Side-chain replacements in a minibinder against the flagellar secretion chaperone FliS

Target, FliS from Alphaproteobacteria: MSNGEKLDSLFLVDNKEATVGAINNIKKIIKLTLDQIEQLKSEKVHNSKSIELCQNTIKNLYMLINTIDKERNTTISKDLDYLYKHCLFAVVRVRDHKDFDFLDGCIQILSDITEGWDRVGSAVKKAPAFG

Starting binder, 92 residues: MKKEKFDKEEIIKEGEAIIEIYSKYLSEKKQEEWKEYLKELVKKLKELGFSSEETKEHVGGVLAIVLKAIKAMKEFHEKHPEKKKEFEEFLK

Computed backbone of the complex, before any changes:
């Protein structure tokens, strides 16, 4: 692994512009996911429309899980994967079990992750160009 | 060689203090892994030319992404212990 970067490339990729782009894309997916989960929480119904909303939300959560670089530091990658999977579980509980109790936890998790991405993105934007 | 205001050891110590604040939510193994990652991250950001302020901001964001969100999740599980068990079954 002498030539490879050992750091979790989730937070830093090839160059500054690519890093900013990846972060912005992740933030957009999280924002959409949060909007969907807020809608599920506020409507608190179980019908064909809410099931379709769950399916779309699950798709977005899988997109977020797929942003995790598997060649990174395993503890950080595992932790972020674990957090997204908790949110996935919360939405599956709504779809399959009419259980809305996990949604508040999911909202807090995604909000904290968004705040973190905002800070990482801000730091990268201010830094000198790299790559 | 002129010394810049970038103090790698200071930034690492600040990050380690944050990790210790969240230690209640982390195993000792996880705490050590985070400390090692922190050191490598600070070294890499300095090599890329990040200022001390930019490095602190980046590190803070990484910690917020994981440690703050882990705290939120674990506090939810403390309020709903049966739900924690259900989630662990889901992960299987």
């Amino acid at each position: 692994m002498s030539n490879g970067e050992k750091l979790d490339s989730l937070f830093l990729v090839d160059n500054k512009e690519a890093t900013v782009g990846a972060i912005n894309n992740i933030k957009k997916i999280i924002k959409l996911t949060l909007d969907q989960i807020e809608q599920l929480k506020s409507e608190k119904v179980h019908n064909s429309k809410s099931i379709e909303l769950c399916q779309n939300t699950i798709k977005n959560l899988y997109m977020l899980i797929n942003t995790i670089d598997k060649e990174r530091n395993t503890t950080i990658s595992k932790d972020l994967d674990y957090l997204y999977k908790h949110c996935l579980f919360a939405v599956v509980r709504v779809r399959d079990h009419k259980d809305f109790d996990f949604l508040d936890g999911c909202i807090q998790i995604l909000s904290d992750i968004t705040e973190g991405w905002d800070r990482v993105g801000s730091a990268v934007k201010k830094a000198p160009a790299f790559g | 060689m002129k010394k810049e205001k970038f103090d790698k050891e200071e930034i690492i110590k600040e990050g380690e203090a944050i990790i210790e604040i969240y230690s209640k939510y982390l195993s000792e193994k996880k705490q050590e892994e985070w400390k090692e990652y922190l050191k490598e991250l600070v070294k890499k950001l300095k090599e890329l030319g990040f200022s001390s302020e930019e490095t602190k901001e980046h590190v803070g964001g990484v910690l917020a992404i994981v440690l703050k969100a882990i705290k939120a999740m674990k506090e939810f599980h403390e309020k709903h212990p049966e739900k924690k068990k259900e989630f662990e079954e889901f992960l299987k």

The binder meets FliS mainly through three helices. Helix 2 lies against the target's N-terminal loop and its Thr75, Ile76 and Asp79. Helix 3 follows the target's C-terminal helix and also reaches its Leu83 and His86, while helix 4 covers the area around target Phe89. All structures and binding outcomes here are computed, not measured.

Each mutant is built on, and compared with, the working design, meaning the best binder so far.

1. With M73F, H77F, E86M and F90M together, does the binder become less sticky toward FliS? Prediction: yes, much less sticky. Binder Phe73 keeps the methionine's partners, but H77F removes a hydrogen bond to target His86, E86M removes a salt bridge to target Arg93, and F90M gives up target Leu88 and Val92. Any of these losses could contribute. The starting binder remains the working design.

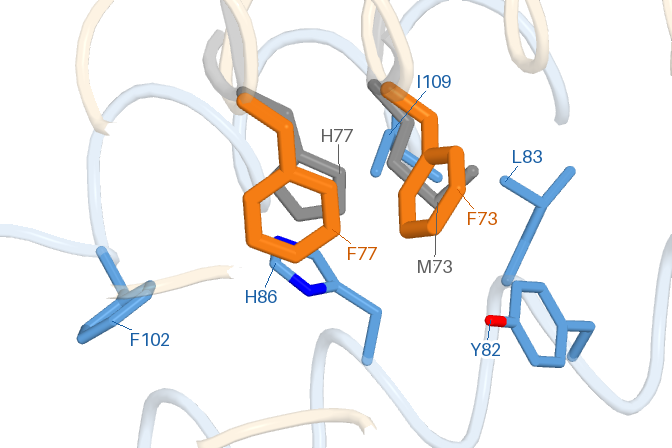
M73F and H77F near target Tyr82, Leu83, His86 and Ile109, with old side chains gray, new ones orange and target residues blue. Each close-up shows one of several predicted models, with close polar atoms joined by dashes; only those that persist from model to model count as bonds in the text.

2. How does K44L change affinity for the target? Prediction: it probably lowers it sharply. Binder Lys44 in helix 2 rests against target Leu7, whereas the leucine only grazes target Arg72. Binder Phe50 also leaves target Val124 and Ala127, so the cost may come from a wider shift in how the binder sits.

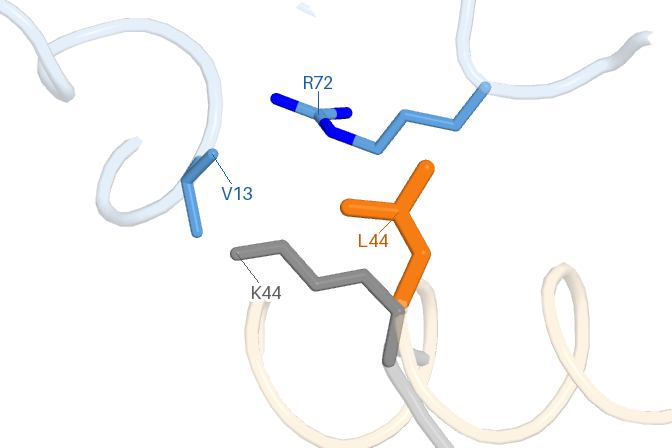
K44L near target Val13 and Arg72, with the old binder overlaid on the new pose.

3. Assume L41M is introduced. Is binding expected to drop? Prediction: yes, it drops. Binder Leu41 in helix 2 only brushes target Leu7 and Leu12. Methionine makes fuller contact with that Leu12, while binder Tyr37 loses target Leu7. This small exchange does not clearly explain the decline.

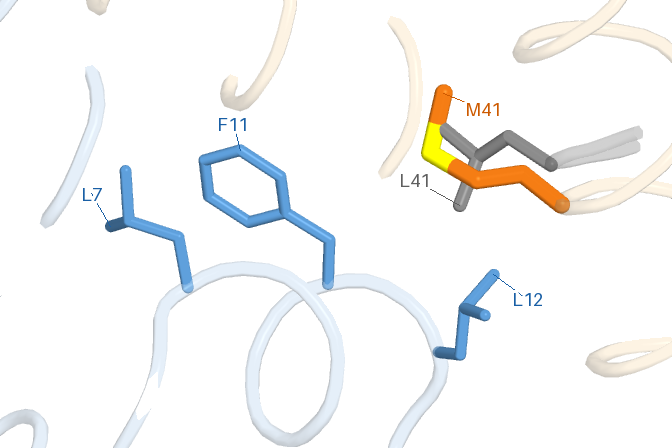
L41M beside target Leu7, Phe11 and Leu12.

4. Does K83L make the binder less sticky? Prediction: no, about equally sticky. In helix 4, leucine keeps the lysine's contact with target Phe102 but cannot form its salt bridges to target Asp99 and Asp101. Those charge pairs seem to add little net benefit. The replacement is not kept.

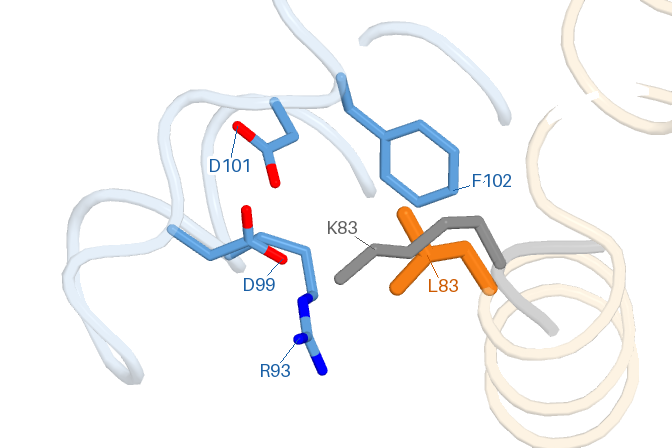
K83L among target Arg93, Asp99, Asp101 and Phe102.

5. How do E54I, H58L, G60Y and G61L together change affinity? Prediction: they probably lower it greatly. Along helix 3, binder Leu58 adds target Val124, and binder Leu61 presses against target Arg119 and Val120. However, E54I loses target Lys126, and G60Y loses a backbone hydrogen bond to target Arg119 without finding a stable partner. This much added bulk may keep the helices from fitting closely, though no single replacement can be blamed.

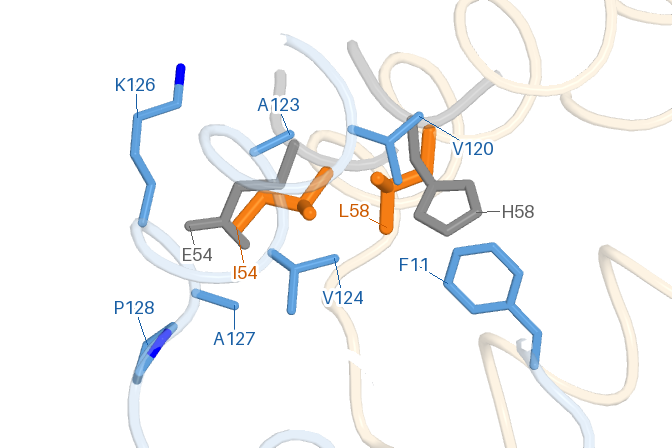
H58L and E54I facing target Val120, Ala123, Val124, Lys126 and Ala127.

6. Suppose F90I is introduced. Is binding expected to drop? Prediction: yes, steeply. The ring of binder Phe90 in helix 4 spans target Leu88, Phe89 and Val92, and of these isoleucine reaches only Phe89. A shorter, branched side chain probably covers too little of this nonpolar patch.

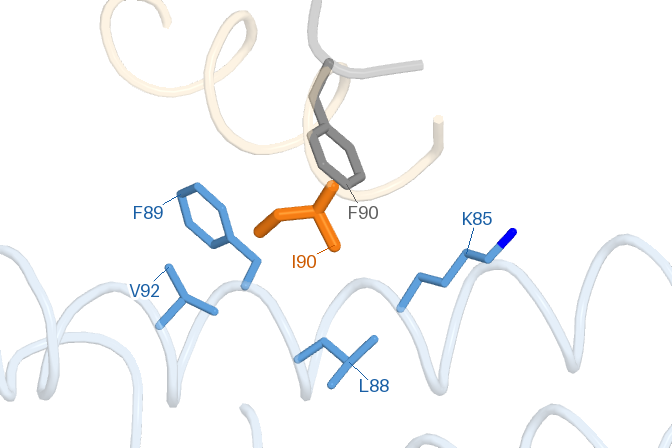
F90I near target Leu88, Phe89 and Val92, with the old binder overlaid on the new pose.

7. With Y37W, does the binder become less sticky? Prediction: yes, less sticky. Binder Tyr37 in helix 2 touches target Leu7, Asp8, Phe11, Asn73 and Ile76, of which tryptophan retains only Leu7 and Ile76. The larger double ring appears to fit less well between the target's loop and helix.

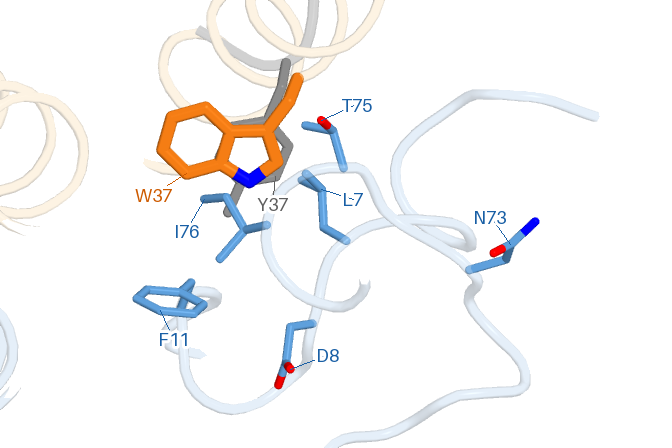
Y37W among target Leu7, Asp8, Phe11, Asn73 and Ile76.

8. How does I65M change affinity? Prediction: it probably raises it. Both side chains reach from helix 3 to target Gly116 and Trp117, but methionine meets target Ile113 in place of Phe11. Glycine leaves a hollow on a helix surface, and a flexible, unbranched nonpolar chain may settle into it more easily. This mutant becomes the working design.

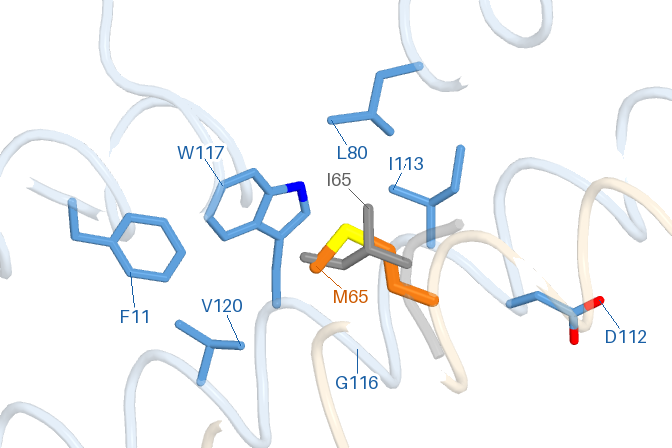
I65M beside target Phe11, Ile113, Gly116 and Trp117.

9. Assume L41V, G61T, F76Y and F87I are introduced. Is binding expected to fall? Prediction: yes, a long way. Binder Val41 loses target Leu10, binder Thr61 leans on target Gly116, Arg119 and Val120, and F76Y exchanges target Asp101 and Phe102 for Gly105 and a hydrogen bond to Asp104. In helix 4, F87I gains target Phe102 but surrenders Tyr82 and Lys85. Losing that broad ring is one plausible cause among several.

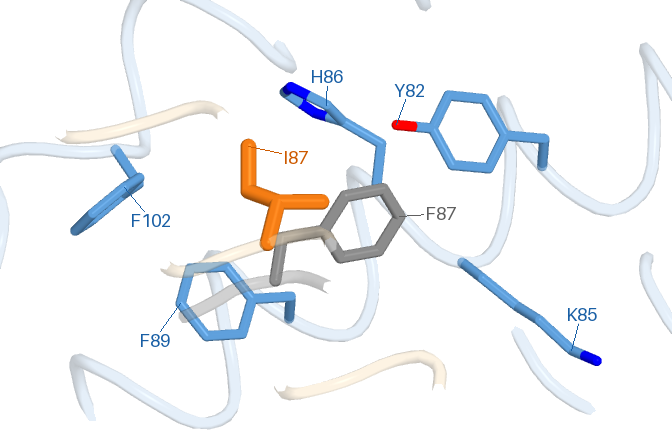
F87I near target Tyr82, Lys85, His86, Phe89 and Phe102.

10. Do Y22F, Y37F, K68R and K83Y make the binder less sticky? Prediction: yes, less sticky. Binder position 22 has no lasting target contact either way. Y37F loses target Ser9 and Leu10, and K68R keeps the salt bridges to target Asp112 and Glu115 but puts its positive charge near target Arg119. K83Y trades its salt bridges for packing against target His86 and Phe89 and a hydrogen bond to that histidine's backbone. Lost loop contacts or repulsion could account for the decline.

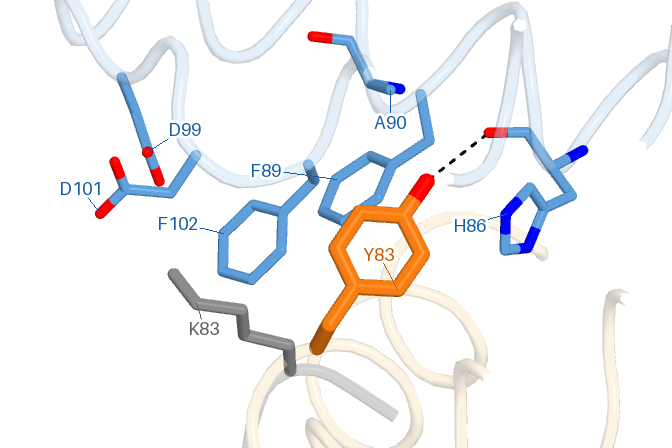
K83Y among target His86, Phe89, Asp99, Asp101 and Phe102.

11. What does W34Y do to affinity? Prediction: it probably raises it. Like tryptophan, tyrosine at this helix 2 position lies against target Thr75 and Ile76 and hydrogen bonds to target Asp79. Its hydroxyl may meet the carboxylate at a better angle, but the unchanged partners leave the gain unexplained. W34Y joins I65M in the working design.

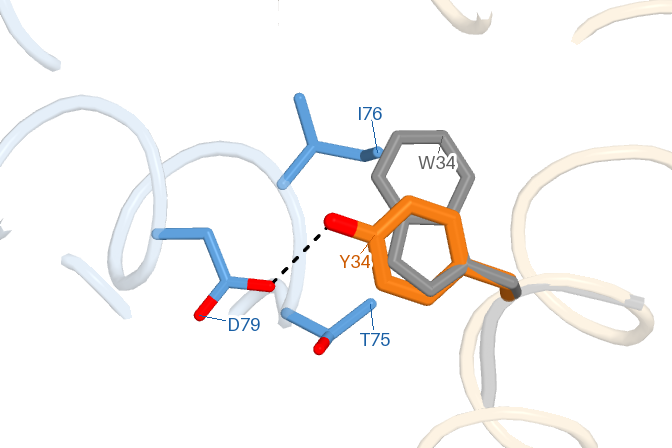
W34Y beside target Thr75, Ile76 and Asp79.

12. Suppose L41I is introduced. Is binding expected to drop? Prediction: no, it stays about level. Binder Leu41 has no stable partner in the working design. Isoleucine picks up target Leu10, while binder Leu48 loses target Leu12, so gains and losses along the loop may cancel. The leucine stays.

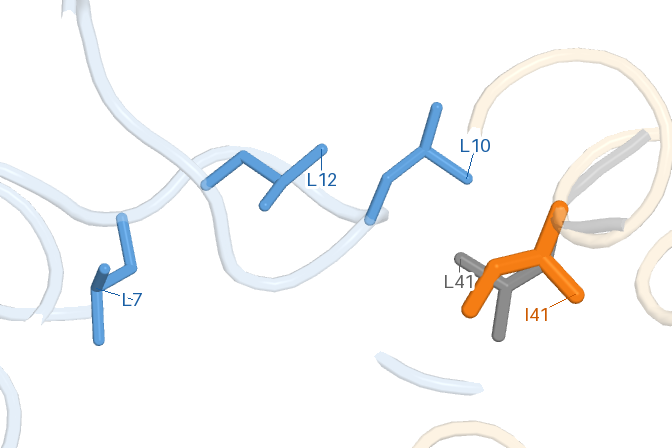
L41I near target Leu7, Leu10 and Leu12.

13. With H58A, V62A, K83Y and E86D, does the binder become less sticky? Prediction: no, it becomes stickier. The alanines largely withdraw from target Val120 and Phe11, and binder Leu41 and Leu45 now meet that Phe11. Binder Tyr83 forgoes the lysine's salt bridges, lies against target Phe89 and Phe102, and hydrogen bonds to the target backbone at His86 and Ala90. E86D loses the salt bridge to target Arg93, but the two helix 4 replacements also relieve like-charge pairings with target Arg93 and Asp99. Since K83Y also appears in mutant 10, which fares worse, the credit belongs to the set. All four are carried forward.

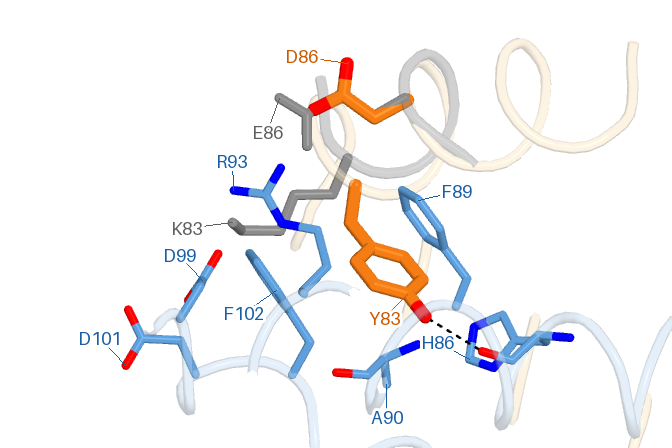
K83Y and E86D among target His86, Phe89, Ala90, Arg93, Asp99 and Phe102.

14. How does A69N change affinity? Prediction: it probably lowers it severely. Binder Ala69 in helix 3 tucks against target Leu83, Ile109 and Ile113. Asparagine gains a hydrogen bond to target Asp112 but loses that Ile113. The new bond apparently cannot pay for placing a larger, polar group in a tight nonpolar site.

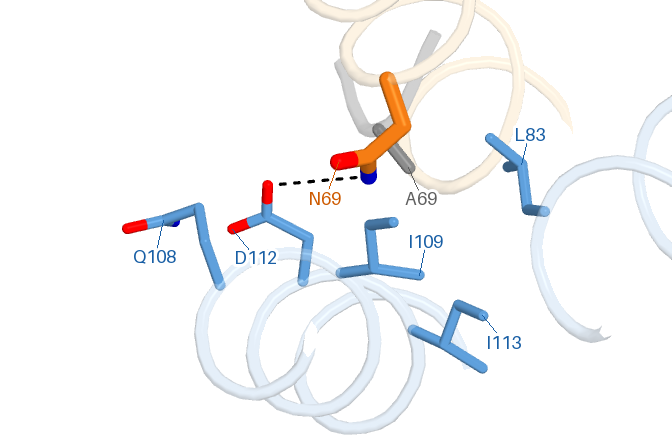
A69N facing target Leu83, Ile109, Asp112 and Ile113.

15. Assume A69L is introduced instead. Is binding expected to drop? Prediction: yes, sharply. Leucine suits the nonpolar surroundings chemically, yet it too exchanges target Ile113 for Asp112, and the distant binder residues Tyr37 and Leu41 let go of target Ser9. Taken with asparagine, this points to size as the main limit.

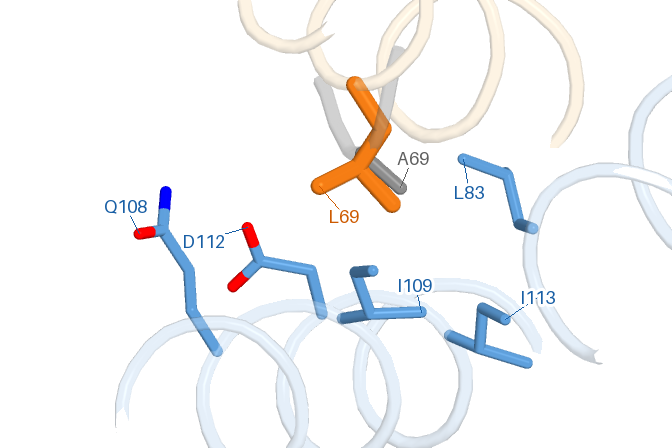
A69L facing target Leu83, Ile109, Asp112 and Ile113.

16. Do L41Y, E57D, A62V and M65L leave the binder less sticky? Prediction: yes, less sticky. L41Y swaps target Ser9 and Phe11 for Leu10, and A62V adds packing with target Phe11 and Val120. The shorter binder Asp57 loses the hydrogen bond to target Ser122 and the salt bridge to target Lys126, while M65L loses target Ile113 and Trp117. Reduced reach at these last two binder positions is a reasonable explanation, though neither is tested alone.

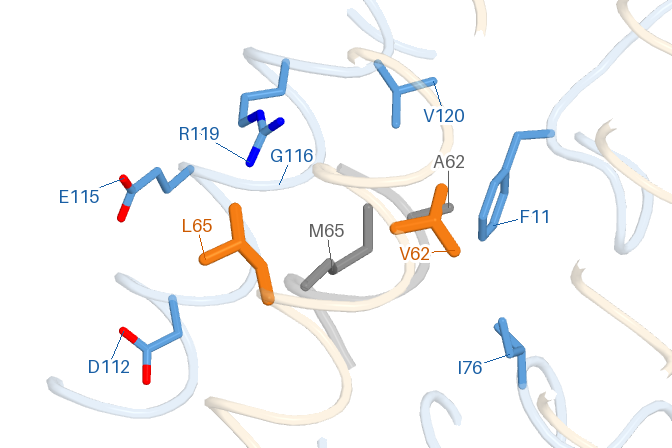
M65L and A62V near target Phe11, Ile76, Gly116 and Val120.

17. How do E20K, A58F, F90W and L91V change affinity? Prediction: they probably leave it about unchanged. Binder position 20 stays out of the interface. Binder Phe58 spreads over target Phe11, Leu12, Val120, Ala123 and Val124, F90W preserves contact with target Leu88 and Phe89, and L91V loses target Tyr82. The extra packing may be offset by that loss and by lost contacts with target Ser9. None of the four is kept.

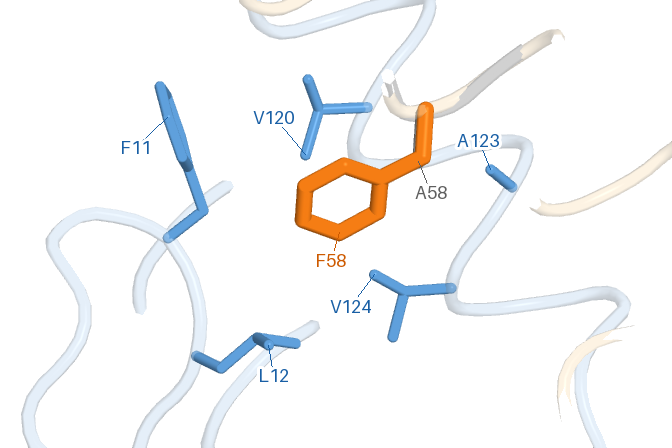
A58F among target Phe11, Leu12, Val120, Ala123 and Val124.

18. Suppose Y34Q, A69P, F76K and H77R are introduced. Is binding expected to fall? Prediction: yes, heavily. Y34Q loses target Ile76 and the hydrogen bond to target Asp79, F76K retains only target Phe102, and H77R moves its hydrogen bond from target His86 to Tyr82. Binder Pro69 loses target Ile113, as the other replacements there do, and proline may also distort helix 3. These effects cannot be separated.

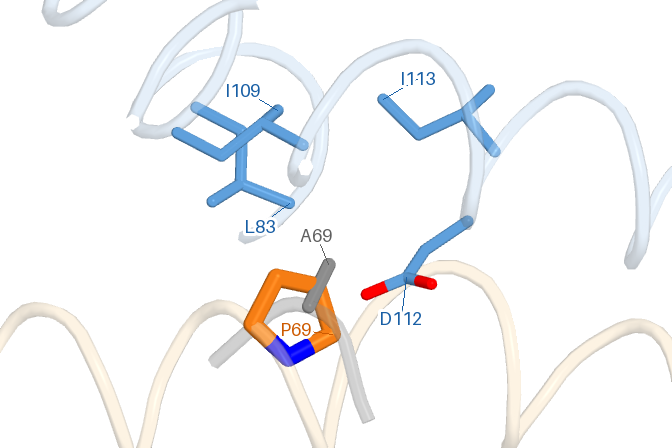
A69P beside target Leu83, Ile109, Asp112 and Ile113.

19. With M65K, does the binder become less sticky? Prediction: yes, far less sticky. Lysine reaches target Ile113, Gly116 and Trp117 just as methionine does, but brings a charge with no salt bridge to balance it. The likely penalty is stripping water from that charge in a nonpolar site.

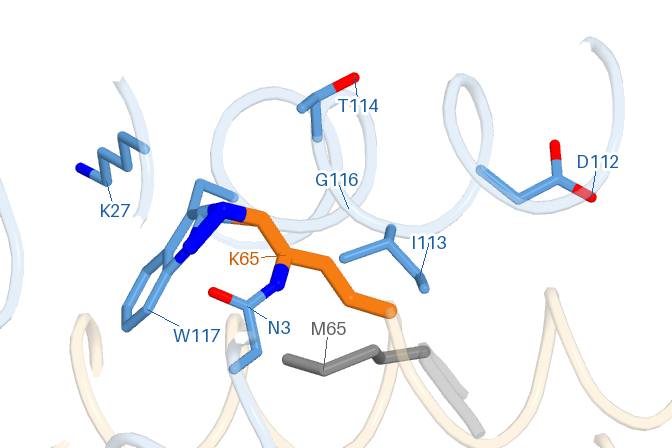
M65K near target Asp112, Ile113, Gly116 and Trp117.

The best design overall is mutant 13, which carries W34Y, H58A, V62A, I65M, K83Y and E86D. It is predicted to bind far better than the starting binder, and its interface is modelled with confidence.

Final sequence: MKKEKFDKEEIIKEGEAIIEIYSKYLSEKKQEEYKEYLKELVKKLKELGFSSEETKEAVGGALAMVLKAIKAMKEFHEKHPEYKKDFEEFLK

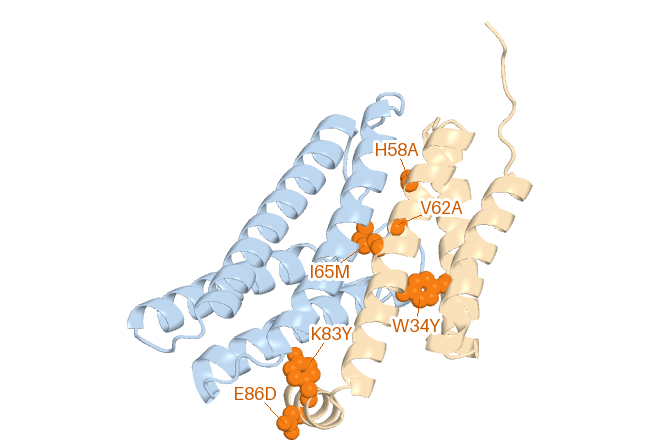
The whole final complex, with the target pale blue, the binder pale orange and side chains that differ from the start shown as orange spheres.

What does FliS want from a binder? In helix 3, the predictions favor a close nonpolar fit: a small alanine at binder position 69 against target Leu83, Ile109 and Ile113, and a flexible, uncharged methionine at binder position 65 over target Gly116 and Trp117. Long charged side chains accompany them, with binder Lys68 pairing with target Asp112 and Glu115, and binder Glu57 reaching target Ser122 and Lys126.

On the flanks, the predictions favor rings. Binder Tyr34 hydrogen bonds to target Asp79, binder Tyr37 bridges the target's N-terminal loop and Ile76, and binder Phe90 covers target Leu88 and Phe89. Binder Phe76, His77, Tyr83 and Phe87 gather around target His86, although support for them comes only from combined replacements. Binder positions 58 and 83 appear to accept quite different side chains.

The predictions argue against enlarging binder Ala69, putting a positive charge in place of its Met65, swapping its Phe90 for a smaller aliphatic residue, and the helix 2 replacements Y37W, L41M and K44L. Added bulk or an extra hydrogen bond does not by itself improve predicted binding; the side chain has to suit the size and polarity of its site.